The target is Cas1 from Planktothrix, or possibly one domain of it, a CRISPR-associated endonuclease from the family that helps microbes acquire new spacers. The binding site is a mostly helical surface with a few loop residues, and the binder is a 67-residue, two-helix miniprotein.

Target sequence: MISLHPSPTDPINSLLSLGYTLLSQNVCSFIELAGLHTHFGNLHVPRDNHPALVSDLMEEFRAQIVDSFVSYLVNSKILLLEDFTSPDELGGVYLQPDALKKYLKHWEEKLYSEVTHPQTGYKVSLRRCIELQVREYIAALMGEVEVYRPMIWKN

Starting binder: MDRRLEKLLASLRAQIRELIRHLDIMEDSEDRDEDVIRQIREALQYAERMVRRVERELDRERRRRRR

Predicted starting complex, target first:
Amino acid sequence: MISLHPSPTDPINSLLSLGYTLLSQNVCSFIELAGLHTHFGNLHVPRDNHPALVSDLMEEFRAQIVDSFVSYLVNSKILLLEDFTSPDELGGVYLQPDALKKYLKHWEEKLYSEVTHPQTGYKVSLRRCIELQVREYIAALMGEVEVYRPMIWKN
Amino acid sequence: MDRRLEKLLASLRAQIRELIRHLDIMEDSEDRDEDVIRQIREALQYAERMVRRVERELDRERRRRRR
Repeated sequence: MISLHPSPTDPINSLLSLGYTLLSQNVCSFIELAGLHTHFGNLHVPRDNHPALVSDLMEEFRAQIVDSFVSYLVNSKILLLEDFTSPDELGGVYLQPDALKKYLKHWEEKLYSEVTHPQTGYKVSLRRCIELQVREYIAALMGEVEVYRPMIWKN
Repeated sequence: MDRRLEKLLASLRAQIRELIRHLDIMEDSEDRDEDVIRQIREALQYAERMVRRVERELDRERRRRRR
């Protein structure tokens, strides 16, 4: 079951849920920049695959970007248990305002940090890696490339 | 087919609820940050647009049902 159902009920799930939301918004934004409406292509993409486009791309990145990012925030003690609200009426736990500001700042820093692109060897931002993967996936869906090459991360 | 759309719609609605909750907390705080508020509102706009797109596709699928 996805941790995004009604309310994240513990601090770690809260951090993961927010990260997945932010990743989803980045993927949607890159699809729109590629001239496609998110989850529906103005390109000739099979209709039953349009809603899954964001979900498929997120599966490639969630562990390497979101799960590792949340792990970093916790292990580096950037976020602590006191940074969360008490559970609300539905049991939901959320970040206090100062902690949310820190979360978003570190998220942006993560996305703009440079990595060595696994296939080209060039140093590019992590945000650029996501953009390139979105464009590759769309190109494969449109038949412009024969084989889709998922992002393979090196340790 | 329409199960994937329903699943995605539920996920998007959960994202919207989470963003609204964080927005409320931020707006009611002495530590409010206008850049954070803007970022949350932009994310809400994208999520709401996506909900409308998925709802339209779901409606089309239900009209085309033949079994």

Every structure and change in binding here is computed, not measured. Each design makes substitutions in the template, the best binder so far.

## Design 1: positions 18 and 57

Q: Is predicted binding tighter or looser after Glu18 to Gln and Glu57 to Val?

A: Tighter. On the first helix, Gln18 keeps glutamate's contacts with target Ser17, Leu18 and Tyr94 and adds a hydrogen bond to target Ser14's backbone. On the second, Val57 rests against target Asp48, where glutamate had no stable contact. An amide can donate hydrogen bonds, and valine removes a negative charge near an aspartate, so either might help. This becomes the template.

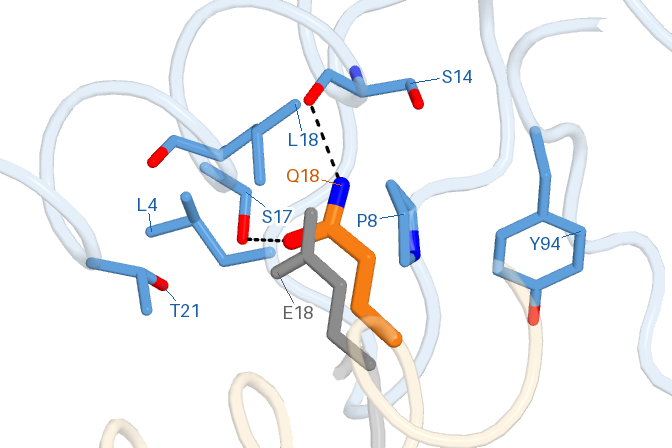
Glu18 to Gln near target Ser14, Ser17, Leu18 and Tyr94, with the old side chain gray, the new orange and target residues blue. Dashes in these pictures mark polar contacts in a single prediction; only those that persist from model to model count as bonds in the text.

## Design 2: position 49

Q: What does Arg49 to Ala do to predicted affinity?

A: Nothing meaningful. This second-helix arginine only grazes target Glu32 in the template, so there is probably little to lose when alanine drops the contact. The template stays.

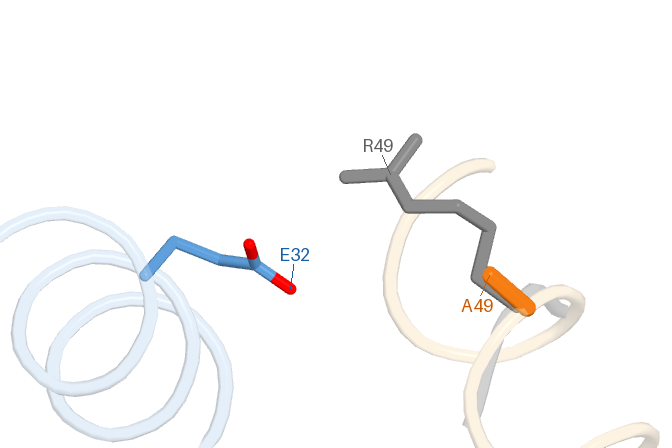
Arg49 to Ala near target Glu32.

## Design 3: positions 31 and 39

Q: Should I expect Asp31 to Glu and Gln39 to Leu to change binding?

A: No, expect it to stay intact. In the loop between the helices, Glu31 remains near the like-charged target Asp98 and gains a backbone hydrogen bond to target Lys101. Leu39 loses glutamine's contact with target Leu104, and binder Asp33 loses its salt bridge to that lysine. Neither substitution is kept.

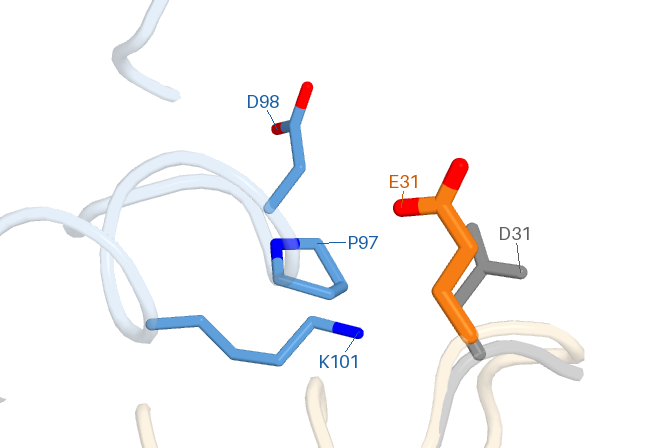
Asp31 to Glu near target Pro97, Asp98 and Lys101.

## Design 4: position 31

Q: Tighter or looser in the model after Asp31 to Glu alone?

A: Neither, really. The longer side chain still puts a negative charge beside target Asp98, so any repulsion presumably remains. The template keeps aspartate.

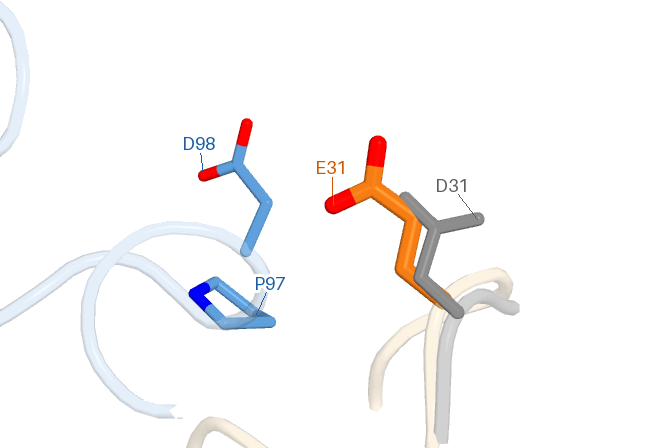
Asp31 to Glu beside target Pro97 and Asp98.

## Design 5: positions 25 and 31

Q: What do Ile25 to Trp and Asp31 to Ala do to computed affinity?

A: It holds steady. Late in the first helix, Trp25 keeps isoleucine's contact with target Pro97 but trades target Tyr94 for Thr85 and Gln96. Ala31 removes the charge near target Asp98 and forms a backbone hydrogen bond to target Lys101. Together they bring no net benefit, and both are dropped.

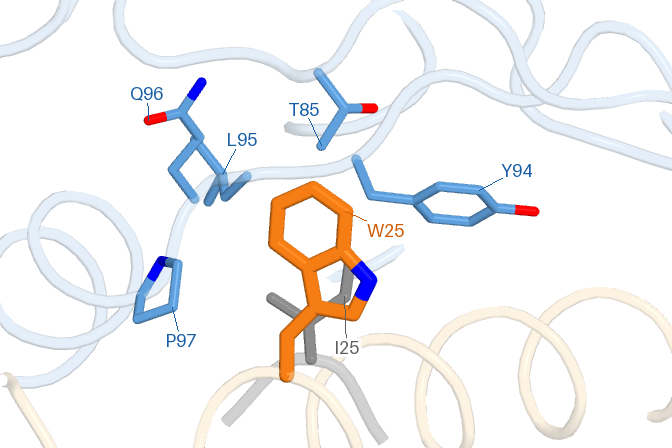
Ile25 to Trp among target Thr85, Tyr94, Gln96 and Pro97.

## Design 6: position 49

Q: Is Arg49 to His expected to alter binding?

A: No. Like alanine, histidine gives up the faint contact with target Glu32, which again suggests a peripheral position. Arginine stays.

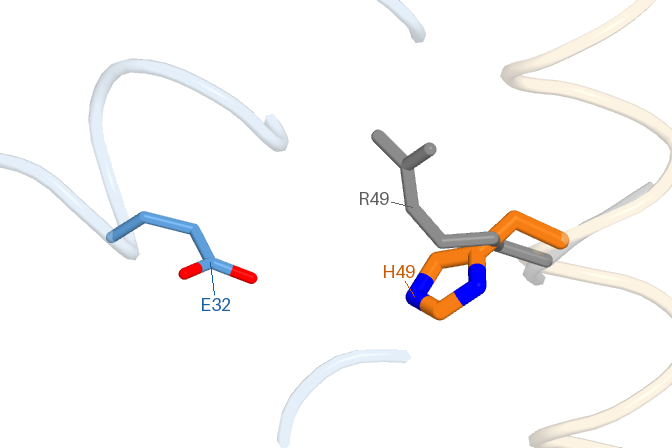
Arg49 to His near target Glu32.

## Design 7: positions 14 and 43

Q: Is modelled binding tighter or looser after Ala14 to Tyr and Ala43 to Gln?

A: Neither. Tyr14 reaches from the first helix to target Pro6, Ser7, Pro8 and Ser17, where alanine had no steady partner. Gln43, on the second, turns glancing contacts with target Leu22 and Gln25 into packing and hydrogen-bonds to the latter. The added contacts don't explain the flat result, and the template is unchanged.

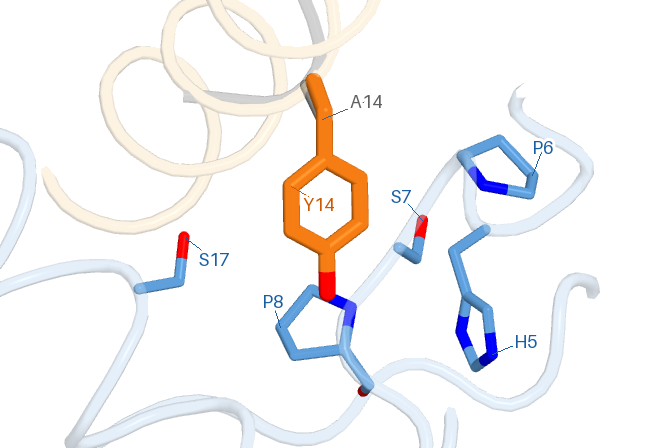
Ala14 to Tyr near target Pro6, Ser7, Pro8 and Ser17.

## Design 8: positions 17 and 21

Q: How does predicted affinity respond to Arg17 to Glu and Arg21 to His?

A: It hardly moves. Glu17 loses arginine's contact with target Pro6, while His21 lies against target Tyr94 as arginine did. Flat side chains suit an aromatic neighbor, which may explain the tolerance. Neither carries forward.

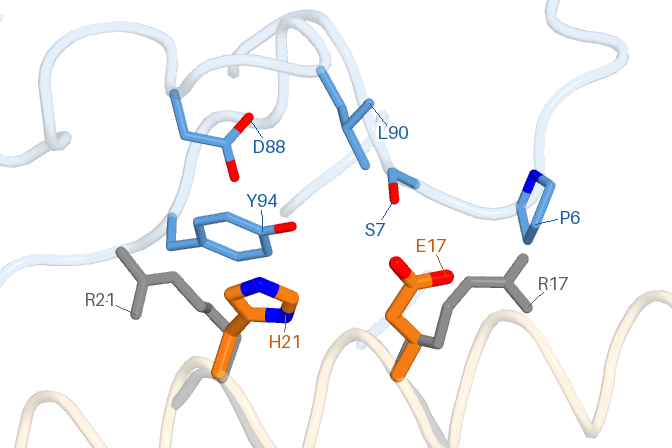
Arg17 to Glu and Arg21 to His near target Pro6, Asp88 and Tyr94.

## Design 9: positions 51 and 57

Q: Should I expect Val51 to Ala and Val57 to Ala to leave binding intact?

A: Yes, that is the prediction. Position 51 has no stable target contact either way, and Ala57 loses valine's contact with target Asp48. That packing seems dispensable, although alanine also keeps the position uncharged. Both valines stay.

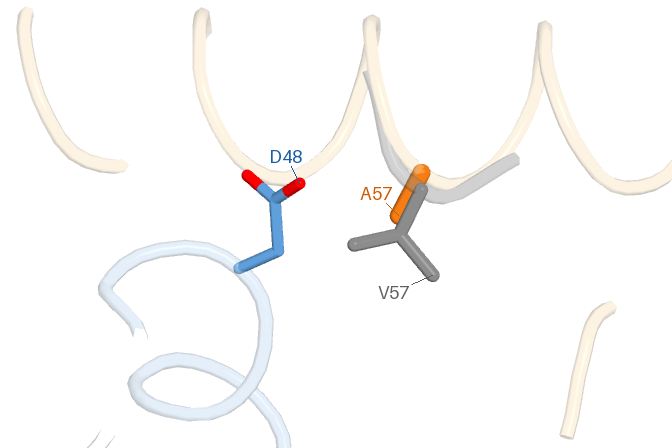
Val57 to Ala near target Asp48.

## Design 10: positions 4 and 42

Q: Tighter or looser predicted binding after Arg4 to Met and Glu42 to Met?

A: About the same. Near the binder's N-terminus, Met4 swaps a salt bridge with target Asp56 for packing against target Ala52, perhaps an even trade. Met42 only brushes target Gln25, as glutamate did. The template stands.

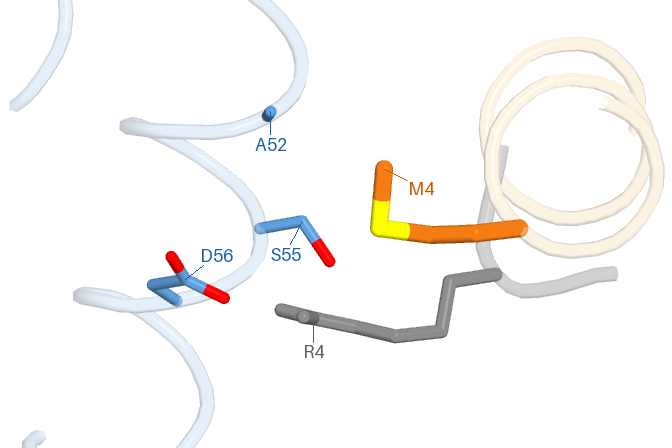
Arg4 to Met near target Ala52, Ser55 and Asp56.

## Design 11: position 22

Q: What does His22 to Gln do to modelled affinity?

A: Raises it. On the first helix, Gln22 retains histidine's packing against target Tyr94 and Leu95 and its hydrogen bond to the latter's backbone. It loses contact with target Leu100, and binder Gln18 stops packing against target Leu18. A flexible amide may fit this backbone better than a ring, though the contacts alone don't explain the gain. This is the new template.

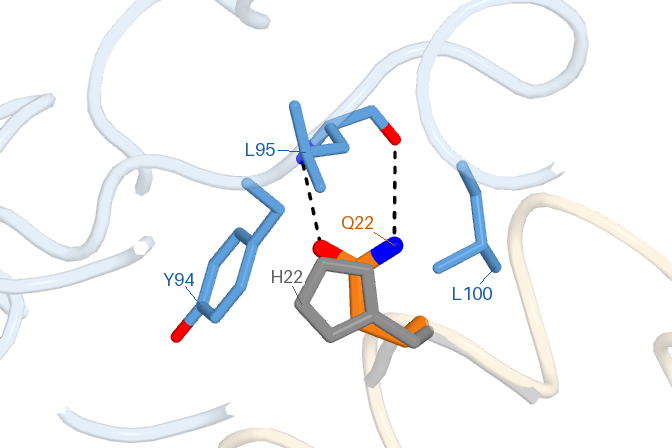
His22 to Gln beside target Tyr94, Leu95 and Leu100.

## Design 12: position 36

Q: Is Val36 to Leu expected to leave binding intact or change it?

A: Change it, greatly for the worse. Early in the second helix, leucine touches the same target residues as valine: Leu100, Lys101 and Leu104. But binder Gln22 shifts its packing from target Tyr94 and Leu95 to Leu100, and binder Met26 loses target Pro97. The larger side chain probably crowds a snug fit and displaces the first helix. Valine stays.

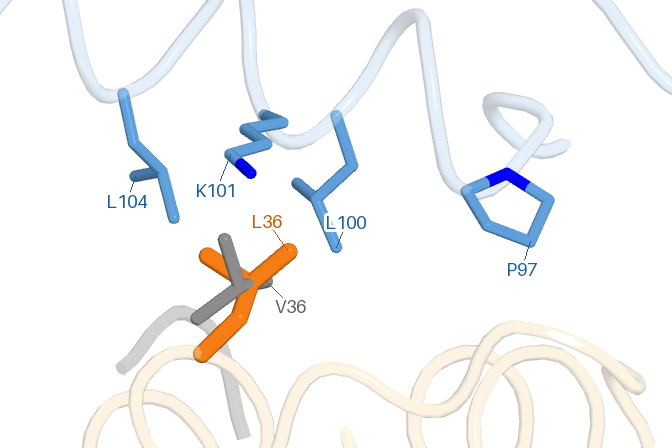
Val36 to Leu against target Leu100, Lys101 and Leu104.

## Design 13: positions 21 and 53

Q: Is computed binding tighter or looser after Arg21 to Met and Arg53 to Gln?

A: Looser. Met21 still touches target Tyr94 but cannot keep this template's salt bridge to target Asp88. On the second helix, Gln53 loses a salt bridge to target Glu32 and a hydrogen bond to target His50, while escaping the like charge of target Arg47. Binder Arg49 picks up the bridge to that glutamate, but binder Tyr46 loses its hold on target Ser24. Either substitution could be responsible, and neither is kept.

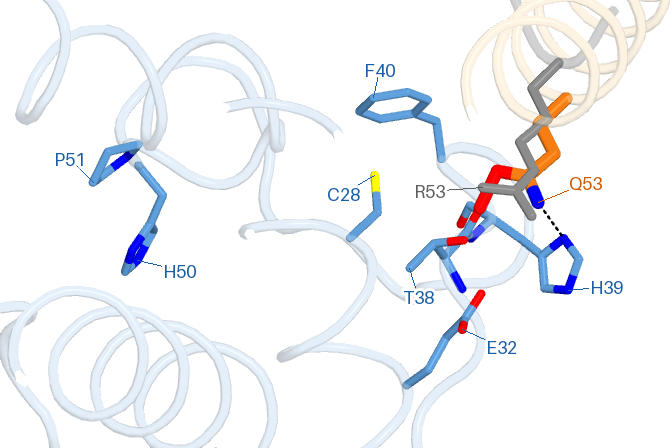
Arg53 to Gln near target Cys28, Glu32 and His50.

## Design 14: position 40

Q: What does Ile40 to Trp do to predicted affinity?

A: Nothing much. Tryptophan keeps isoleucine's contacts with target Leu100 and Leu104 and adds target Leu18, Leu22 and Tyr103, while binder Val36 loses target Leu100. This hydrophobic patch apparently has room for a large ring without rewarding it. The template keeps isoleucine.

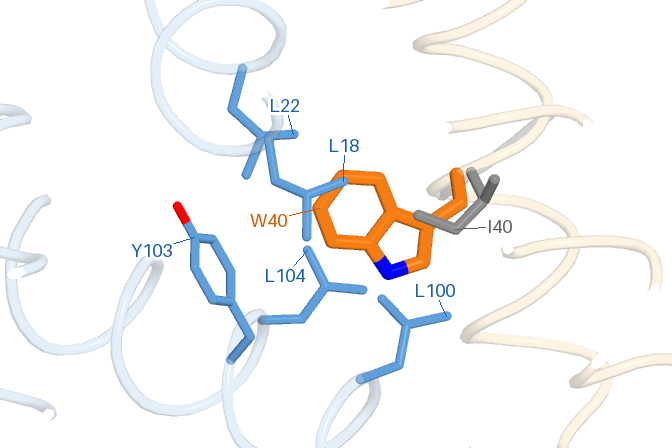
Ile40 to Trp among target Leu18, Leu22, Leu100, Tyr103 and Leu104.

## Design 15: position 31

Q: Should I expect Asp31 to Glu to change binding in the Gln22 template?

A: No, expect it to hold. Glu31 stays near target Asp98 and lacks the backbone hydrogen bond to target Lys101 that aspartate makes here. Binder Arg21 also loses its salt bridge to target Asp88, hinting that this bridge is not essential. The template stays.

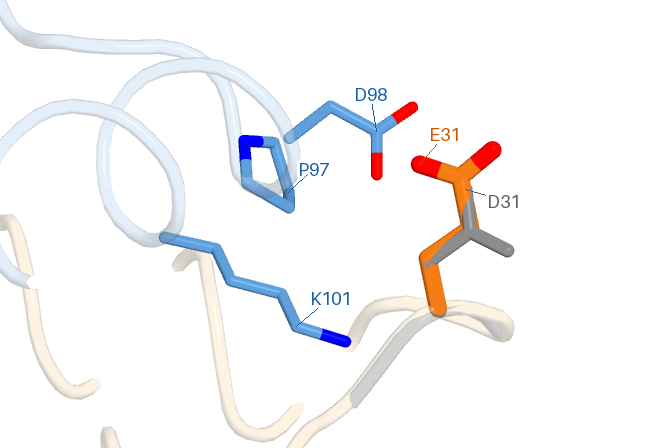
Asp31 to Glu near target Pro97, Asp98 and Lys101.

## Design 16: positions 36 and 53

Q: Tighter or looser in the model after Val36 to Leu and Arg53 to Gln?

A: Much looser. Leu36 keeps valine's partners, but binder Gln22 again stops packing against target Leu95, and binder Asp33 loses target Lys101. Gln53 gives up the bridge to target Glu32 and only grazes target His50. Leu36 alone causes a large predicted drop, so the share due to Gln53 is unclear. Both are dropped.

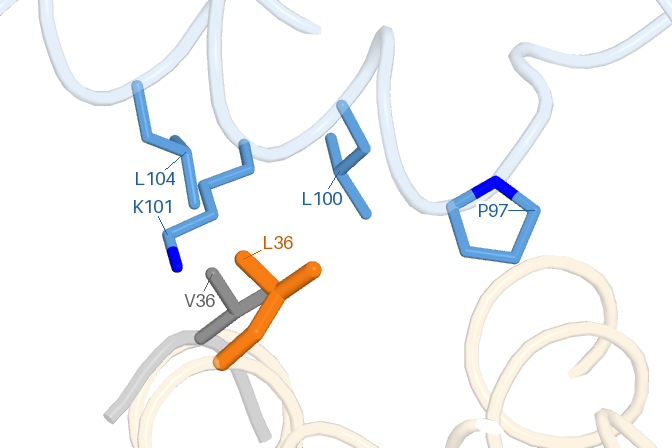
Val36 to Leu near target Pro97, Leu100, Lys101 and Leu104.

## What the target wants

The best binder is Design 11, carrying Glu18 to Gln, His22 to Gln and Glu57 to Val. It is predicted to bind far better than the start, with a confidently modelled interface.

Final binder: MDRRLEKLLASLRAQIRQLIRQLDIMEDSEDRDEDVIRQIREALQYAERMVRRVERVLDRERRRRRR

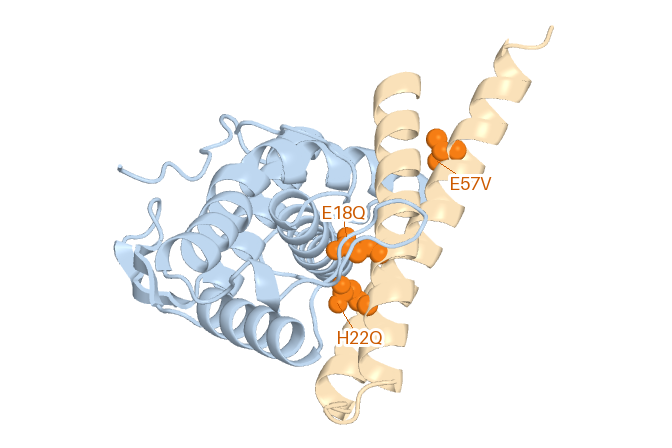
The whole final complex, with the target pale blue, the binder pale orange and side chains that differ from the start as orange spheres.

On the binder's first helix, the predictions favor glutamine at 22, against target Tyr94 and Leu95. They also favor glutamine at 18, bonding to target Ser14 and Ser17, together with an uncharged residue at 57 near target Asp48, though those two gains are not separated.

On the second helix, they favor compact valine at 36, against target Leu100, Lys101 and Leu104, and a hydrophobic residue at 40, where there is more room. Arg53, paired with target Glu32, looks worth keeping, although it is never changed alone.

The things to avoid are leucine at 36 and losing Arg21 and Arg53 together. Positions 31 and 49 tolerate the side chains tried, and extra bulk at 14, 25, 40 and 43 brings no predicted gain in these designs.